A nanobody against the chaperone GrpE

The surface this nanobody covered on GrpE, a molecular chaperone from Gammaproteobacteria, was a stretch of beta strands and adjoining loops, with hydrophobic and polar side chains side by side. Every structure and binding outcome here came from computed predictions, and none was measured.

The target sequence: MQPQTKQEIKVPKMYLTILNHLYEIERKVGDLDEFKKITRNIEKIKNAFLLEDGNEISYEDPMGQKFDETRLDLEAHIVGTNTENLEVIDVVKPIIRVKNQLLGRSYVVQRGIVSVESK

The starting nanobody: QVQLVESGGGLVRPGGSLRLSCAASGSTSSIHIMGWYRQAPGKQRELVARILSSGRTTYADSVKGRFTISRDNAKNAVYLQMNSLKPEDTAVYYCNALAYDETFVEYWGQGTQVTVSS

Co-folded model of the target and the binder:
Amino acid sequence: MQPQTKQEIKVPKMYLTILNHLYEIERKVGDLDEFKKITRNIEKIKNAFLLEDGNEISYEDPMGQKFDETRLDLEAHIVGTNTENLEVIDVVKPIIRVKNQLLGRSYVVQRGIVSVESK
Amino acid sequence: QVQLVESGGGLVRPGGSLRLSCAASGSTSSIHIMGWYRQAPGKQRELVARILSSGRTTYADSVKGRFTISRDNAKNAVYLQMNSLKPEDTAVYYCNALAYDETFVEYWGQGTQVTVSS
Repeated sequence: MQPQTKQEIKVPKMYLTILNHLYEIERKVGDLDEFKKITRNIEKIKNAFLLEDGNEISYEDPMGQKFDETRLDLEAHIVGTNTENLEVIDVVKPIIRVKNQLLGRSYVVQRGIVSVESK
Repeated sequence: QVQLVESGGGLVRPGGSLRLSCAASGSTSSIHIMGWYRQAPGKQRELVARILSSGRTTYADSVKGRFTISRDNAKNAVYLQMNSLKPEDTAVYYCNALAYDETFVEYWGQGTQVTVSS
């Protein structure tokens, strides 16, 4: 993916608010077996956010992903003293990214806020 | 700001049980991880158990199967049920919380003494 150009994409603040709350709902619903059917509706809402000029915005859950210094899309707190083989164990905020499929471009609007631990 | 207050420590014979409690007060909605650490005389503080806001738990190998961490979100409290206690479990036990509000902040309680001796 190409880095962001100088031309800024306008992101409504309300979109960020809604996407962060939708992430929290998805996480809570996913923990409750009786509500797993609702997860599909959450996914459809998540994927309906569109911006100008063919840009799309969505959140991404980094839970369980590997962390190292190449992850510019994350802000991490290391739990414990071992810094090798770090993985995401807790997600405070998801990654929010704008993508343009036609232009092959993407950029991070909100870094994921996470805790990481060696293992 | 968050304040953590531990209780439930004491003297117990080997094989006995204790239940530790940690009450959180203040800006508790910002807490994401809570847990228990312990420090024995002359040793470094070590993780005992941790519970995430999701309910996922992690235990030190030395306490697996004997200790159980749980939380009560309505009371902003975390508990450590310690069964089958051994003299090696003797330590000051500290409640710990990791919070996020624009930055990560770690909070510690004052500690509660657990002594296991015959």

Numbering runs sequentially along each chain, without an antibody scheme. In the starting model, our first baseline, the binder's His32 in CDR1 rested on the target's Val92, and Arg50 in CDR2 formed a salt bridge with the target's Glu117. From CDR3, Leu98, Tyr100 and Phe104 together covered the target's His77, Val92, Ile113 and Val114. All mutations were in the binder.

The histidine 32 to arginine design was predicted to gain affinity. Histidine had only leaned on the target's Val92. Arginine kept that contact, adding a salt bridge to Asp90 and a hydrogen bond to the Val91 backbone, probably thanks to its reach and positive charge. This became the baseline.

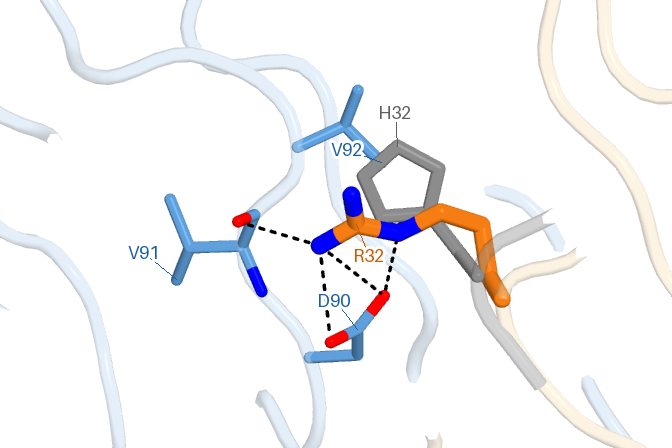
Histidine 32 to arginine beside the target's Asp90, Val91 and Val92, with the old side chain gray, the new one orange and target residues blue. Each close-up shows one of several predicted models, with close polar atoms joined by dashes; some don't hold up in repeat predictions, and the text doesn't count them.

Honestly, the design with arginine 32 to tyrosine, arginine 50 to leucine and leucine 98 to asparagine looked like a big step backward in predicted binding. No reliable pose emerged. It removed the charges facing the target's Asp90 and Glu117 and put a polar group where leucine had met His77, so blame could not be divided. The baseline stayed.

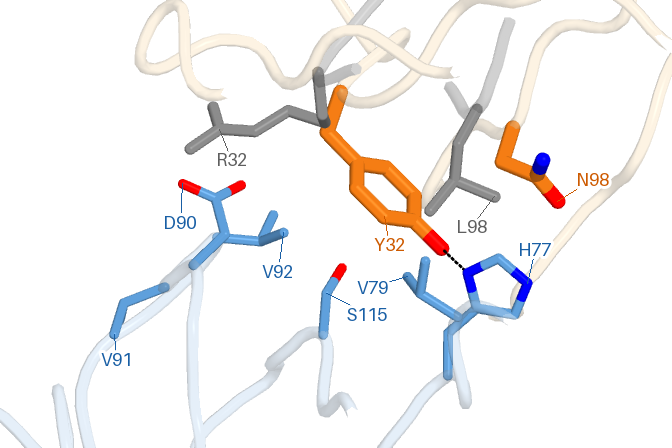
Arginine 32 to tyrosine and leucine 98 to asparagine, near the target's His77, Asp90 and Val92.

What serine 29 to phenylalanine, arginine 32 to histidine and valine 105 to isoleucine did to modelled binding was reduce it sharply. Positions 29 and 105 made no lasting contact before or after. Histidine retained the target's Val92 but lost the bonds to Asp90 and Val91, the likeliest cause. The design was dropped.

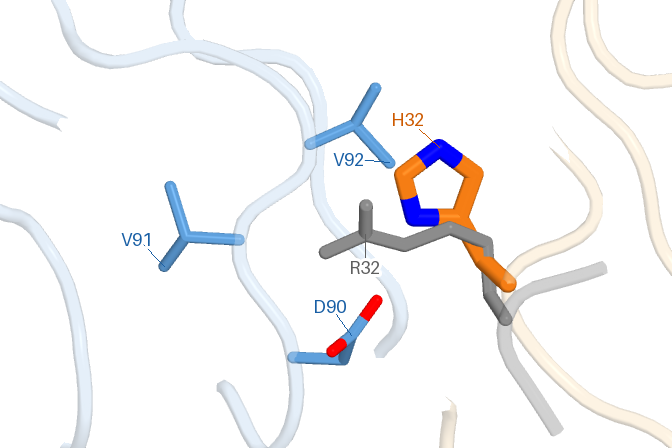
Arginine 32 to histidine, with the target's Asp90, Val91 and Val92.

When arginine 32 to tyrosine was introduced alone, predicted binding declined steeply, and the binder could not be placed with confidence. This single mutation was enough to spoil the baseline, presumably because a neutral ring could not replace the salt bridge to the target's Asp90. Arginine stayed.

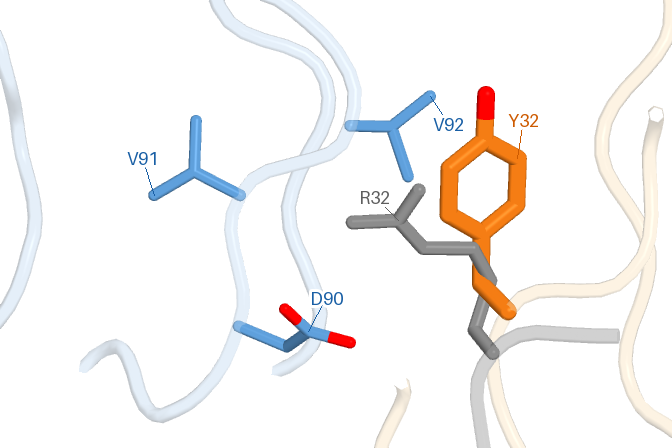
Arginine 32 to tyrosine, with the target's Asp90, Val91 and Val92.

With arginine 50 to tyrosine, leucine 98 to phenylalanine, tyrosine 100 to arginine and phenylalanine 104 to tryptophan, the binder was expected to bind less tightly. Its Tyr50 offered the target's Glu117 a hydrogen bond in place of a salt bridge, and Trp104 lost the target's Ile113 and Val114. The binder's Phe98 still met His77, while Arg100 kept its packing and gained a salt bridge to the target's Glu75. The losses apparently outweighed the gains, and the baseline stood.

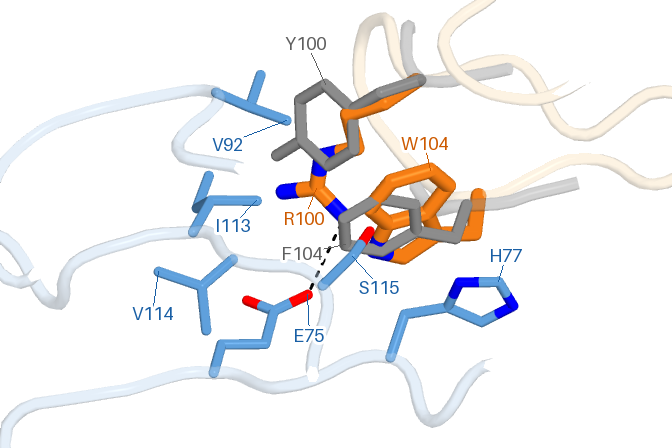
Phenylalanine 104 to tryptophan and tyrosine 100 to arginine, near the target's Glu75, His77, Val92 and Ile113.

For phenylalanine 104 to lysine, predicted binding was far lower, with no trustworthy pose. The ring had covered the target's His77, Val92, Ile113 and Val114. A flexible, charged chain was probably a poor match for that largely hydrophobic patch, and phenylalanine was retained.

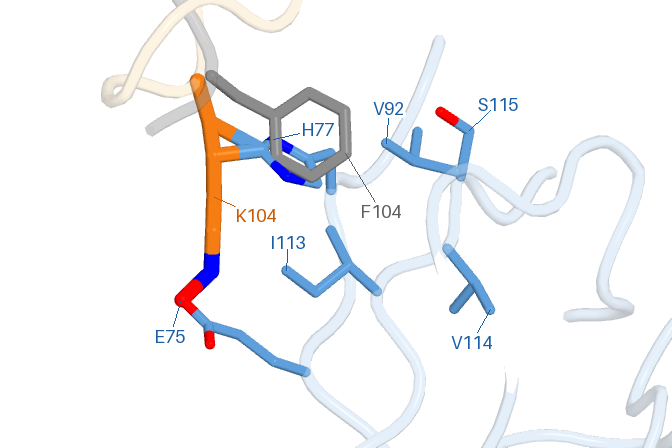
Phenylalanine 104 to lysine, with the target's His77, Val92, Ile113 and Val114.

The design with serine 30 to glycine, threonine 57 to isoleucine and glutamate 106 to tyrosine was predicted to gain affinity. None of the old side chains had held a steady contact, and only the new Tyr106, in CDR3, made one, lying against the target's His77 and hydrogen bonding to it. A ring with a hydroxyl suits histidine, making it the plausible contributor, though it was not tested alone. All three entered the baseline.

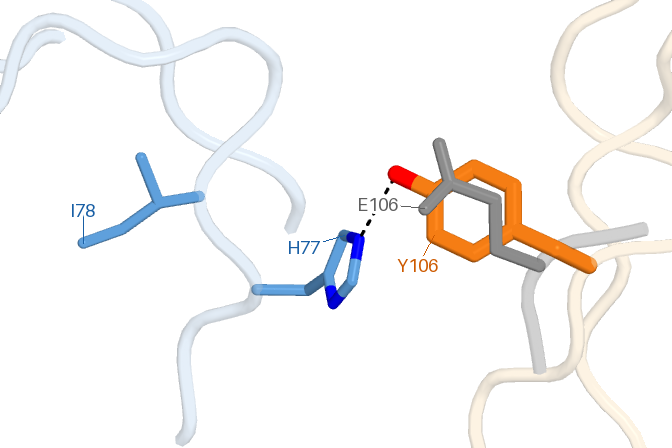
Glutamate 106 to tyrosine, with the target's His77 and Ile78.

The design combining arginine 32 to phenylalanine, arginine 50 to glycine, leucine 52 to phenylalanine and tyrosine 100 to proline looked much weaker in the prediction. It found no dependable pose. Both salt-bridging arginines were gone, along with the CDR2 leucine on the target's Ile89 and the ring over Val92 and Ile113. Any of these could have mattered, and none was adopted.

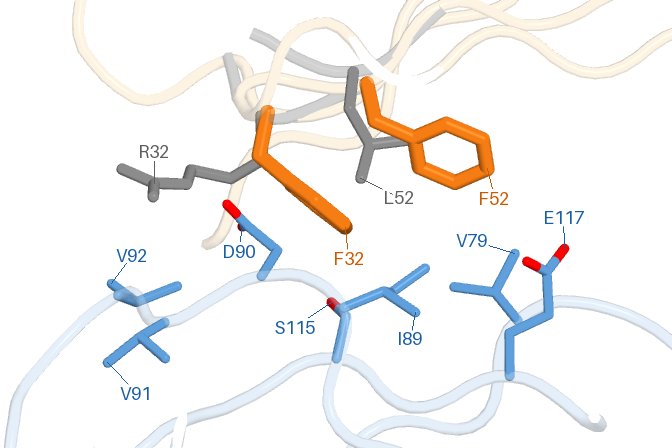
Arginine 32 to phenylalanine and leucine 52 to phenylalanine, laid onto the earlier pose near the target's Ile89, Asp90 and Val92.

What serine 53 to arginine, aspartate 101 to isoleucine, threonine 103 to glycine and valine 105 to glycine did to predicted binding was essentially nothing. These loop positions had no steady hold on the target either way. The binder's Arg50 slipped off the target's Val79 at no evident cost, and the baseline was unchanged.

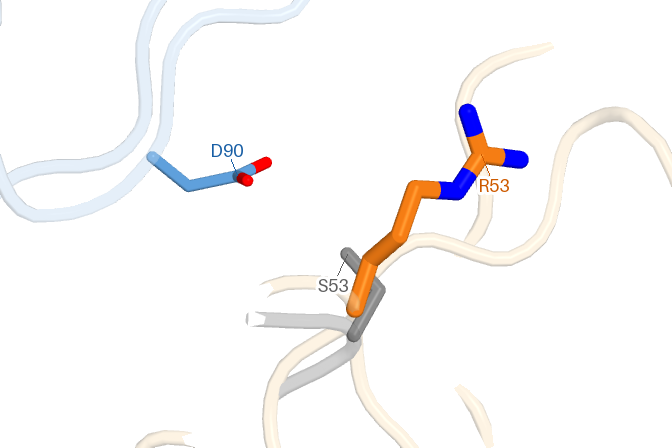
Serine 53 to arginine, with the target's Asp90.

When serine 29 to aspartate, methionine 34 to threonine, serine 54 to aspartate and threonine 103 to glycine were introduced, modelled binding improved. These positions had lacked contacts, and now only Asp54 grazed the target, at Met63. Nearby in CDR2, Ser53 gained a hydrogen bond to the target's Asp90 and Arg56 one to its Ile89 backbone, while Arg50 left Val79. The loop may have settled better, but no single mutation could be credited. All four joined the baseline.

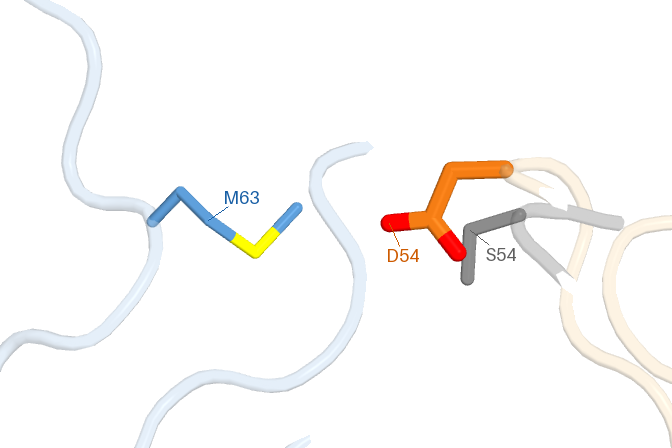
Serine 54 to aspartate, with the target's Met63.

With aspartate 29 to serine, arginine 32 to histidine, threonine 34 to methionine and tyrosine 106 to glutamate, the binder was expected to bind far less tightly. Positions 29 and 34 stayed out of contact. Histidine managed a hydrogen bond to the target's Asp90 but lost the salt bridge and the Val91 backbone bond, and glutamate gave up His77. Those losses probably explained the drop, and the reversions were discarded.

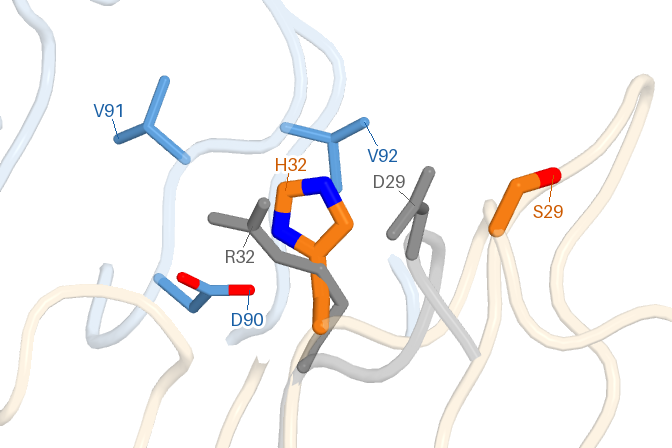
Arginine 32 to histidine and aspartate 29 to serine, with the target's Asp90, Val91 and Val92.

For isoleucine 33 to methionine, arginine 56 to aspartate, leucine 98 to tryptophan and phenylalanine 104 to valine, predicted binding was much lower. The pose shifted. The binder's Met33 settled on the target's Val79, and Trp98 traded His77 for Val92 and Ser115. Meanwhile the binder's Asp56 lost the target's Ile89 backbone, and the small Val104 reached only His77. Moving bulk around CDR3 seemed to unsettle the fit, and the baseline remained.

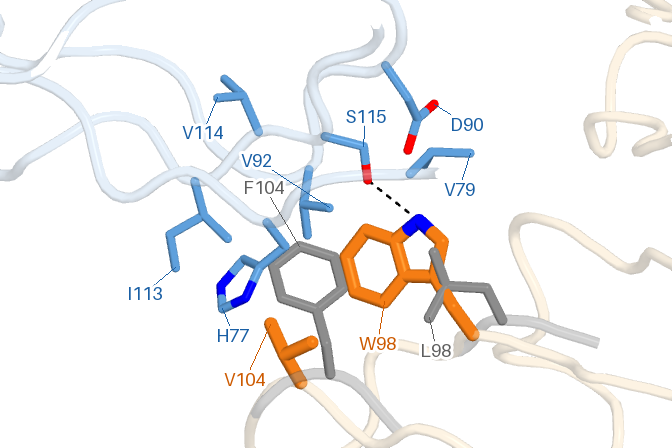
Phenylalanine 104 to valine and leucine 98 to tryptophan, near the target's His77, Val92, Ile113 and Ser115.

The arginine 50 to methionine design was predicted to lose a great deal of affinity. Methionine lay against the target's Val79 but could not pair with Glu117, and the binder's Ser53 also let go of Asp90. This lone mutation suggested that a long hydrophobic chain was no substitute for the charge, so arginine was kept.

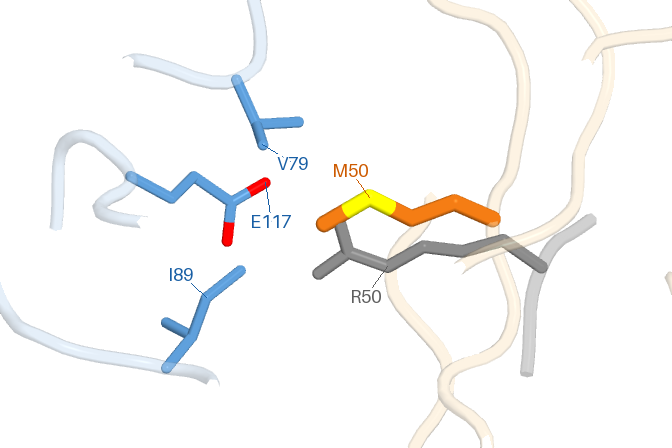
Arginine 50 to methionine, with the target's Val79, Ile89 and Glu117.

Frankly, arginine 50 to leucine, arginine 56 to glutamine and tyrosine 100 to valine looked like a major setback for predicted binding. The nanobody took a different pose, its new leucine against the target's Leu102 and Leu103. The glutamine found no partner, and the valine only brushed the target's own Leu50. Losing the grips on Glu117, Ile89, Val92 and Ile113 probably let it wander, and the design was set aside.

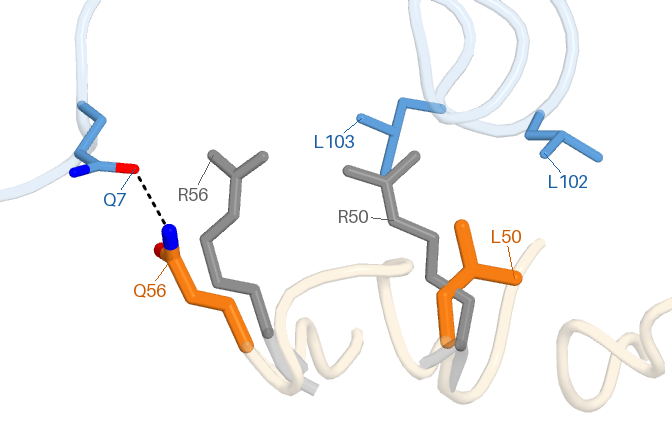
Arginine 50 to leucine and arginine 56 to glutamine, with the old binder laid onto the new pose near the target's Gln7, Leu102 and Leu103.

What arginine 32 to valine, arginine 56 to histidine and tyrosine 100 to valine did to computed binding was cut it severely. No convincing pose remained. The shorter side chains presumably could not replace the arginines along the target's Ile89 to Val92 strand, or the ring over Ile113. The baseline held.

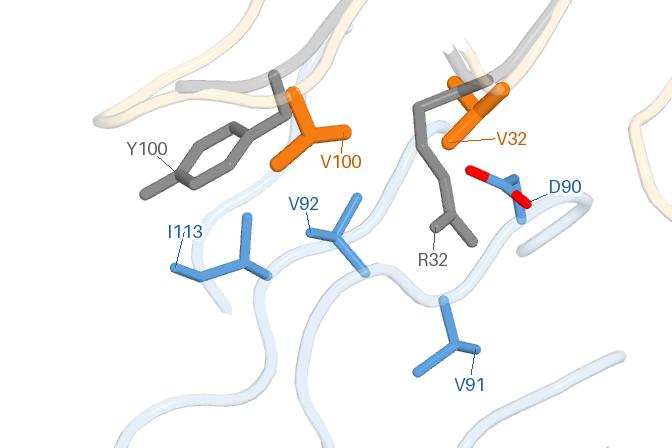
Arginine 32 to valine and tyrosine 100 to valine, laid onto the earlier pose near the target's Asp90, Val92 and Ile113.

When isoleucine 33 to histidine was introduced in CDR1, predicted binding declined. Isoleucine had skimmed the target's Val79 and Ile89, whereas histidine skimmed only Val79. A polar ring may suit those hydrophobic neighbours less well, though such faint contacts explained little. Isoleucine stayed.

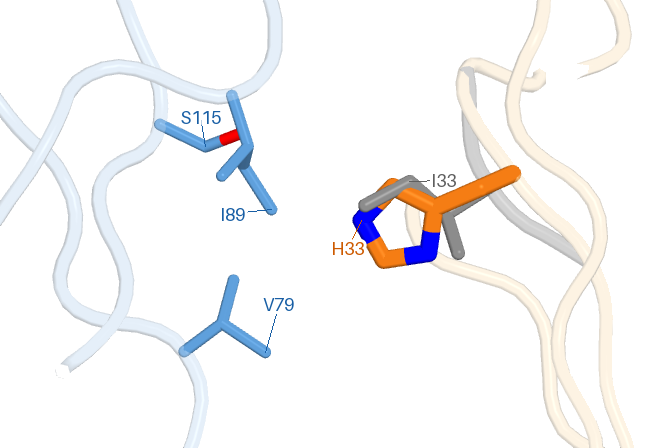
Isoleucine 33 to histidine, with the target's Val79, Ile89 and Ser115.

With serine 53 to arginine, the binder was expected to bind about as tightly. Serine's hydrogen bond to the target's Asp90 gave way to a glancing touch, with no salt bridge, suggesting that the bond was dispensable. The baseline was kept.

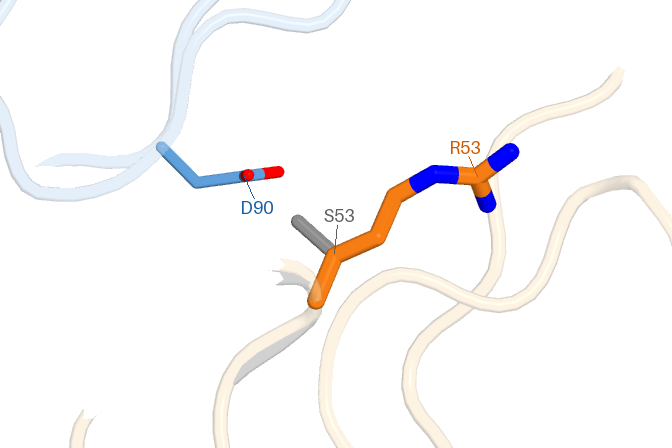
Serine 53 to arginine, beside the target's Asp90.

The best design overall carried Asp29, Gly30, Arg32, Thr34, Asp54, Ile57, Gly103 and Tyr106. It was predicted to bind far better than the starting nanobody, with a confidently modelled interface.

Its sequence: QVQLVESGGGLVRPGGSLRLSCAASGSTDGIRITGWYRQAPGKQRELVARILSDGRITYADSVKGRFTISRDNAKNAVYLQMNSLKPEDTAVYYCNALAYDEGFVYYWGQGTQVTVSS

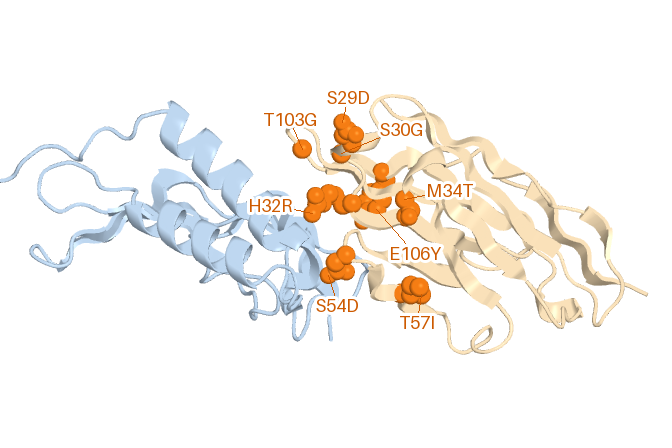
The whole final complex, with the target pale blue, the binder pale orange and side chains that differ from the start as orange spheres.

So what did this target want? Most clearly, the predictions favored arginine at binder positions 32 and 50, paired with the target's Asp90 and Glu117, and phenylalanine at 104, over its His77, Val92 and Ile113. Single mutations supported each of these, along with isoleucine at 33. On evidence from combined mutations, they also favored the binder's Leu98 and Tyr106 against the target's His77, Tyr100 over Val92 and Ile113, and Leu52 and Arg56 at the side chain and backbone of Ile89. Position 53 tolerated serine or arginine. The predictions argued against neutral replacements for either salt-bridging arginine, and against lysine in place of the ring at 104.